The target is a bacterial DUF4143 domain-containing protein.

Target sequence: MSVATVIKYIEYLKDSFIISEVSRYDIKGRKYIGSPHKYYFEDIGLRNARLNFRQLESSHIMENILFNELRYRGYNVDVGIVEKRILDNEGKFRRNTYEVDFIATLGSRKYYVQSALDMASQEKEEQEFSLRNIDDSFKNIVVVKDIIKVHRDEDGIVTIGLMDFLQNSTSLDF

Starting minibinder sequence: HDEARSEARRRFREARSEAEAKYEKLWSKAVELEASGGDEEEIQKVRRKAYIVDVVLIVNGEDDYAADGERILDVLRKIS

In silico complex, binder last:
Amino acid sequence: MSVATVIKYIEYLKDSFIISEVSRYDIKGRKYIGSPHKYYFEDIGLRNARLNFRQLESSHIMENILFNELRYRGYNVDVGIVEKRILDNEGKFRRNTYEVDFIATLGSRKYYVQSALDMASQEKEEQEFSLRNIDDSFKNIVVVKDIIKVHRDEDGIVTIGLMDFLQNSTSLDF
Amino acid sequence: HDEARSEARRRFREARSEAEAKYEKLWSKAVELEASGGDEEEIQKVRRKAYIVDVVLIVNGEDDYAADGERILDVLRKIS
Repeated sequence: MSVATVIKYIEYLKDSFIISEVSRYDIKGRKYIGSPHKYYFEDIGLRNARLNFRQLESSHIMENILFNELRYRGYNVDVGIVEKRILDNEGKFRRNTYEVDFIATLGSRKYYVQSALDMASQEKEEQEFSLRNIDDSFKNIVVVKDIIKVHRDEDGIVTIGLMDFLQNSTSLDF
Repeated sequence: HDEARSEARRRFREARSEAEAKYEKLWSKAVELEASGGDEEEIQKVRRKAYIVDVVLIVNGEDDYAADGERILDVLRKIS
């Protein structure tokens, strides 16, 4: 199957509202990155994908649900990219790239949103680490699958459970 | 031996069945309200409830029967 044929299938799926295309934004450089794009299922597509493929990865499902919720609330949603120059043990500068699942913007409001499967996971620590590499003061939120009490850590990162997030329309501002 | 795990699996399947039934009832209610020219705000509230039930069914897929079942039951309690 050719690259041109794959592009046509992607455009068809987008035009049929089965998938949504998401741009990547360089947070420190304050500019969009031309490619690659990221794709998420629309709500109907997500249910069909789960039913037809038996098992999708839980982290991808949760990430997709958050994307759909942020879009439902009217936010513009981008995938965030943070580059950090670090000095390795050989004295050589290297660029490390960290991903922020979502940058949600609406007017003057801006939020950085990460997902993690549970409170005690290595994934949650990695998601929080990416947020700490952002050099601005916008709000940082980690959404977890667990049933938890909403809390804020000493760095200002808010952690909230997915179902409480979905059931409260103002949950980005907790 | 593994009696606690078998009980958790049974409770999970019951919770899932209850959520599926709730989803179908909410879906049918939204369709009926729309067909009869019902209040748009009420239609949207019912659709939102159905969506939240659908999400809990999608994200709780038998990885941990006790935890997955508890999340389903928590949503059902809050949605009613």

All structures and binding outcomes described here are computational predictions, not measurements.

Trial 1 introduces R48F into binder helix 2, and the predicted interaction weakens greatly. The arginine forms a salt bridge with target E69, lies against Y72 and hydrogen-bonds to the L166 backbone. Phenylalanine can supply neither polar contact, which may explain why the variant cannot be reliably placed. The starting design remains the incumbent, the best design so far.

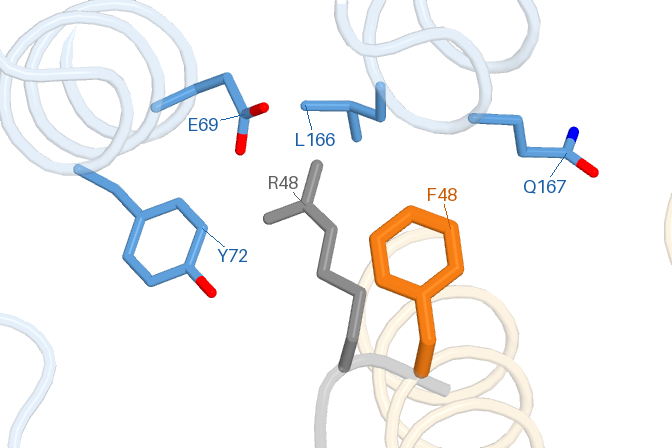
R48F near target E69, Y72, L166 and Q167, with the old side chain gray, the new one orange and target residues blue. Only one of the repeated predictions is pictured each time, with dashes for its possible hydrogen bonds; a bond that most other predictions lack is treated as absent in the text.

Trial 2 makes N60L in the loop after binder helix 2. Predicted affinity stands below that of the incumbent, and the mutation is dropped. The asparagine only grazes target K145, and the leucine variant has no dependable placement, so the contacts do not explain the loss.

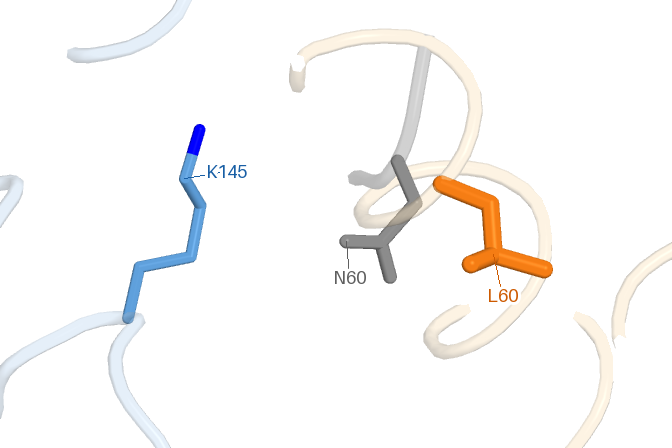
N60L beside target K145.

In trial 3, the effect of K78N on predicted binding is about neutral, and it is not kept. This helix 3 lysine pairs with target D164, whereas asparagine merely brushes Q167, and binder E70 also loses contact with target I147. The salt bridge appears dispensable.

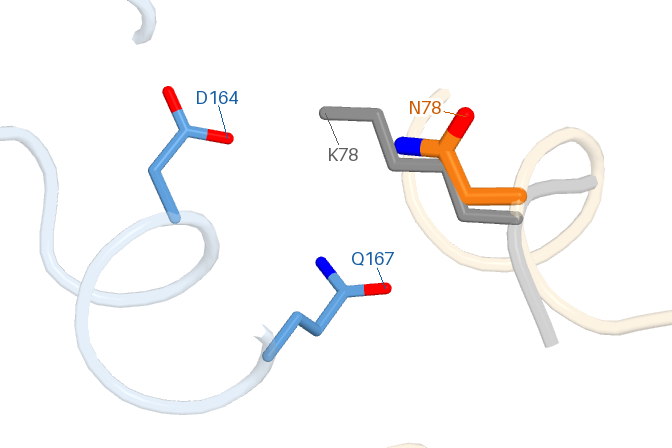
K78N with target D164 and Q167.

With R48P, in trial 4, binding is expected to fall far below that of the incumbent, which stays. Again no reliable complex emerges. Proline can distort a helix, but like phenylalanine it also removes the bonds to target E69 and L166, suggesting that the arginine is an anchor.

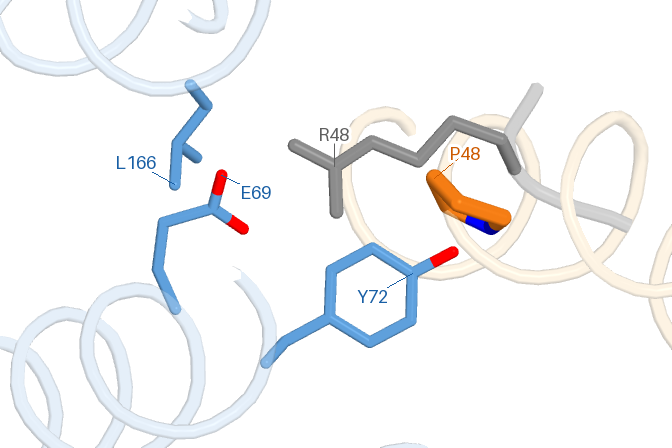
R48P near target E69, Y72 and L166.

In trial 5, the complex bearing I58E is likely about as tight as the incumbent's, and the mutation is set aside. This helix 2 position trades nonpolar contact with target R50 for a hydrogen bond to target N48, apparently an even exchange.

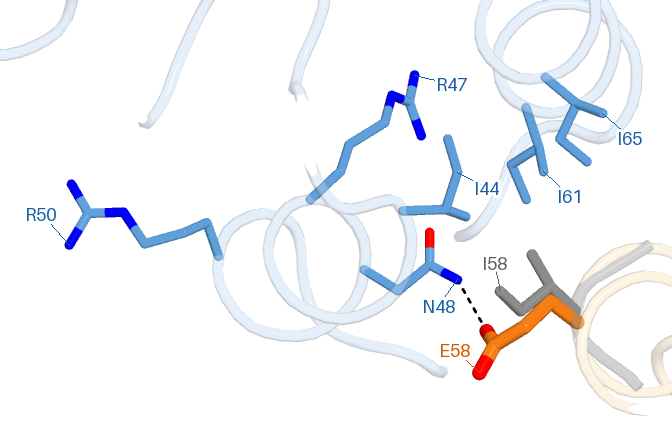
I58E among target I44, R47, N48, R50, I61 and I65.

Trial 6 introduces E70W into binder helix 3, and the predicted interaction weakens, leaving the incumbent in place. The glutamate rests against target I147. Tryptophan may be too bulky here, but with no trustworthy model of the complex the cause is uncertain.

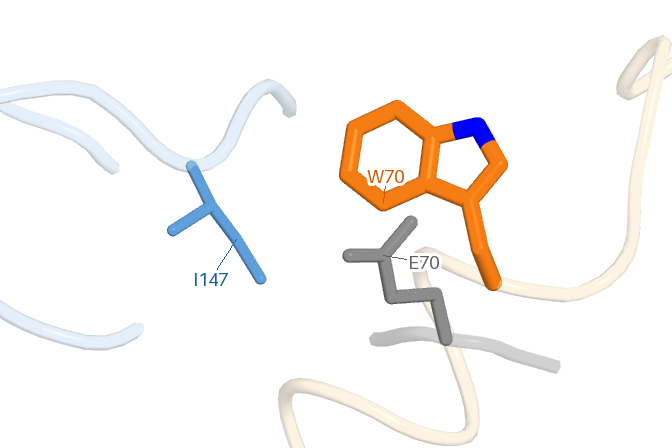
E70W beside target I147.

In trial 7, predicted affinity after D74Y stands above that of the incumbent, and the variant takes its place. The helix 3 aspartate touches only target I147. Tyrosine keeps that contact, reaches D164 and hydrogen-bonds to it. An aromatic ring probably suits the isoleucine better than a charge does, and an acid near D164 is removed. The gain comes although binder E70 leaves I147 and binder R71 loses its salt bridge to target D146.

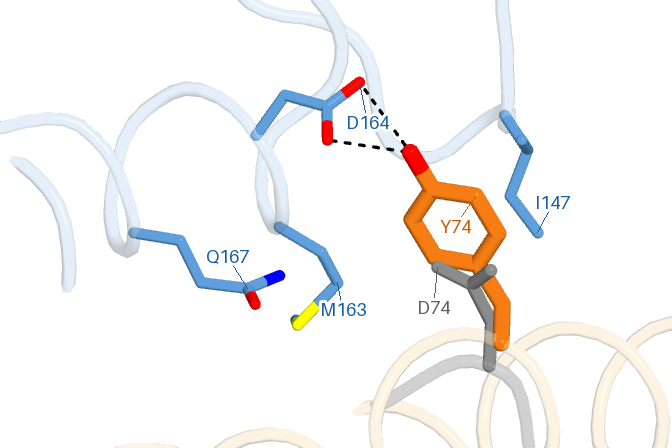
D74Y with target I147, M163, D164 and Q167.

In trial 8, the effect of R71I on predicted binding is roughly neutral, and it is not adopted. Both side chains lie against target K145 and I147 from helix 3, but isoleucine removes a positive charge next to the lysine. Any benefit may be offset by lost contacts between binder D63 and target S58, and between binder K78 and target Q167.

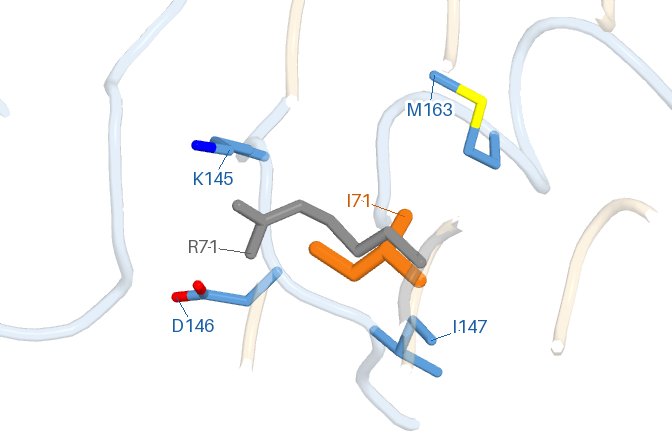
R71I with target K145, D146, I147 and M163.

With V59Y, in trial 9, binding is expected to decrease, so the valine stays. At the end of helix 2, it hydrogen-bonds through its backbone to target K145. Tyrosine contacts I65, K145 and L162, but that bond disappears, as does the one from binder D63 to target S58. The larger ring may keep the helix from seating closely.

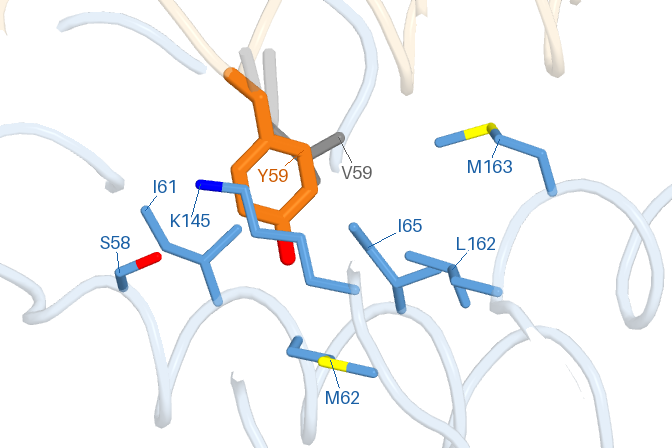
V59Y among target S58, I61, M62, I65, K145, L162 and M163.

In trial 10, the complex bearing E20I and D68K is likely about as tight as the incumbent's, and neither mutation is kept. Position 20, in helix 1, has no stable target contact either way, and position 68, in helix 3, loses a marginal one with target K145. The binder shifts, giving up links that include the salt bridge from its D54 to target R50 and the V59 backbone bond. New contacts, including a backbone hydrogen bond from its G61 to target S58, may compensate.

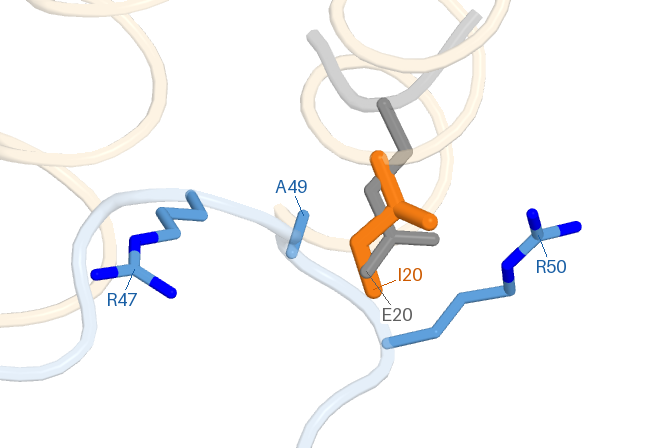
E20I with target R47, A49 and R50.

Trial 11 introduces V56F into helix 2, and the predicted interaction strengthens, making this the incumbent. Valine touches only target M163, while phenylalanine covers both L162 and M163, plausibly burying more of this hydrophobic surface. Binder I52 moves from target Q167 to M163, and binder R71 regains its salt bridge to D146. The hydrogen bond from binder Y74 to D164 is lost, so it seems inessential.

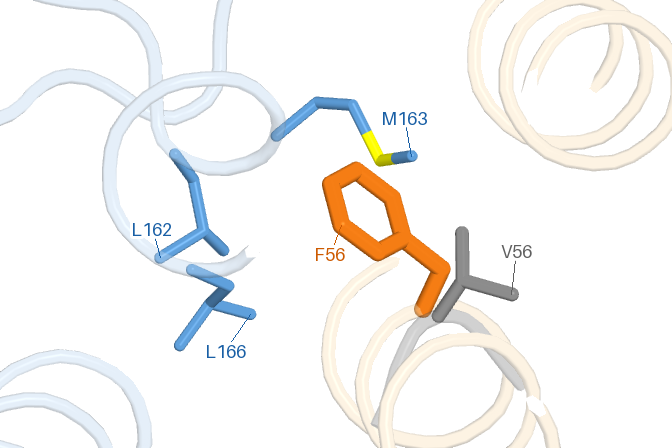
V56F with target L162, M163 and L166.

In trial 12, predicted affinity after I79L stands about level with that of the incumbent, which is retained. Near the end of helix 3, leucine turns a glancing contact with target M163 into a fuller one, apparently too small a change to matter.

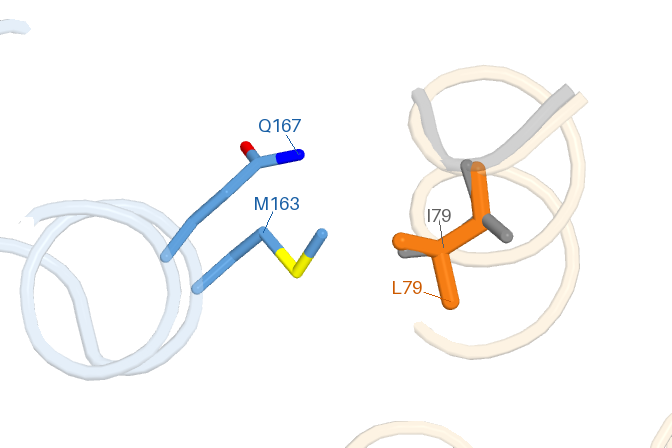
I79L near target M163 and Q167.

In trial 13, the joint effect of I58R and R71I on predicted binding is favorable, and both are carried forward. Where isoleucine at 58 meets only target R50, arginine extends along D43, R50, F53 and I61 and forms a salt bridge with D43. Binder I71 keeps the contacts with K145 and I147 but gives up the bridge to D146. Binder Y23, W27 and Y51 gain contacts with target N48, R47 and D43, respectively. R71I alone is about neutral in trial 8, which points toward I58R, but that background lacks V56F and I58R is never tested alone.

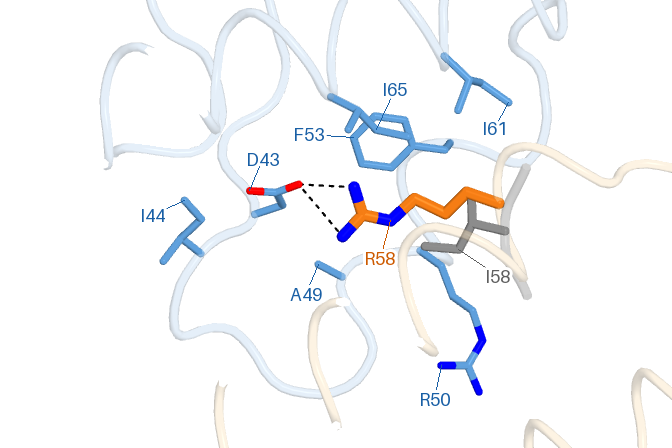
I58R among target D43, I44, A49, R50, F53, I61 and I65.

With E24D and D54E, in trial 14, binding is expected to stay about level with the incumbent's, and the pair is not kept. In helix 1, the shorter acid at 24 preserves the salt bridge to target R47. In helix 2, the longer acid at 54 leaves R50 for G45 and L46, hydrogen-bonding to the L46 backbone. This may balance the lost salt bridge and the lost contacts of binder Y23 and Y51 with target N48 and D43.

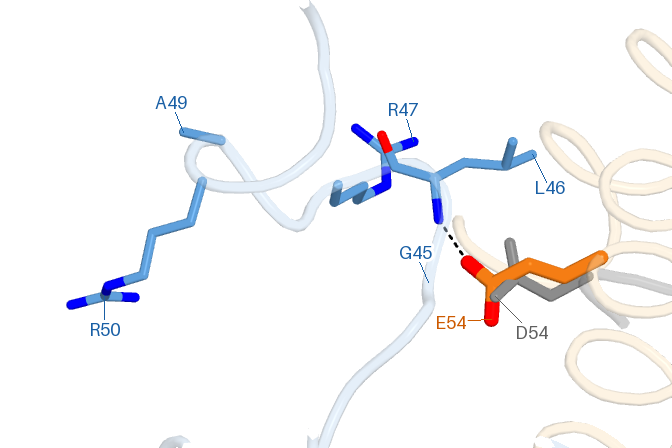
D54E with target G45, L46, R47, A49 and R50.

In trial 15, the complex bearing E24T and D54P is likely far looser than the incumbent's, and both are discarded. The variant cannot be placed with confidence. It lacks the acids that pair with target R47 and R50, and proline may also disrupt helix 2, but these effects cannot be separated.

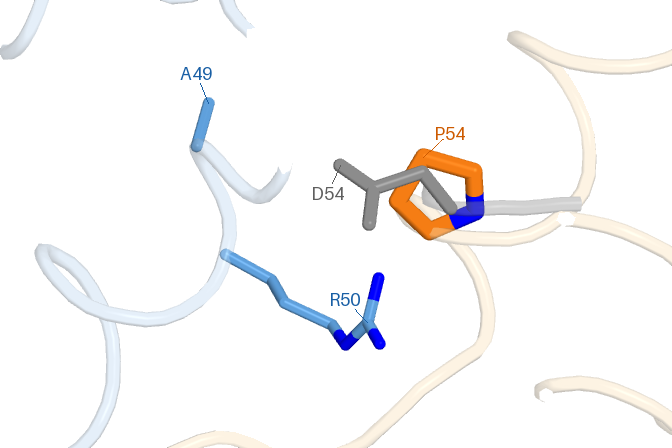
D54P near target A49 and R50, with the variant overlaid on the earlier design's pose.

The best design is that of trial 13, carrying V56F, I58R, R71I and D74Y. It is predicted to bind far better than the starting design, and its interface is modelled with confidence.

Final sequence: HDEARSEARRRFREARSEAEAKYEKLWSKAVELEASGGDEEEIQKVRRKAYIVDVFLRVNGEDDYAADGEIILYVLRKIS

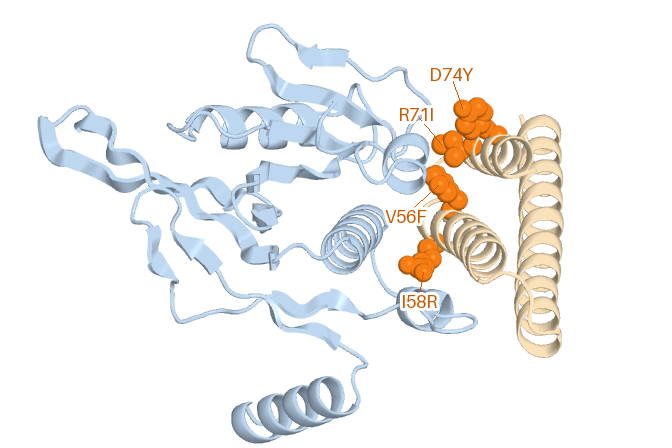
The final complex, with the target pale blue, the binder pale orange and side chains that differ from the start as orange spheres.

Against this target, the predictions favor a binder whose helix 2 combines a hydrophobic center with charged flanks. Binder I52, V55 and an aromatic residue at 56 cover the target patch of I65, L162, M163 and L166, with V75 joining from helix 3. Arginine at binder 48 engages target E69 and the L166 backbone, and arginine at 58, favored together with I71, reaches D43. Acids at binder 24 and 54 complement target R47 and R50, and swapping both for the other acid is tolerated. Tyrosine at 74 and isoleucine at 71 cover target I147, while the salt bridges from binder 71 and 78 appear optional. The predictions favor keeping a compact residue at 59 and asparagine at 60, both beside target K145. They disfavor phenylalanine or proline at 48, tyrosine at 59, leucine at 60, tryptophan at 70, and threonine at 24 combined with proline at 54.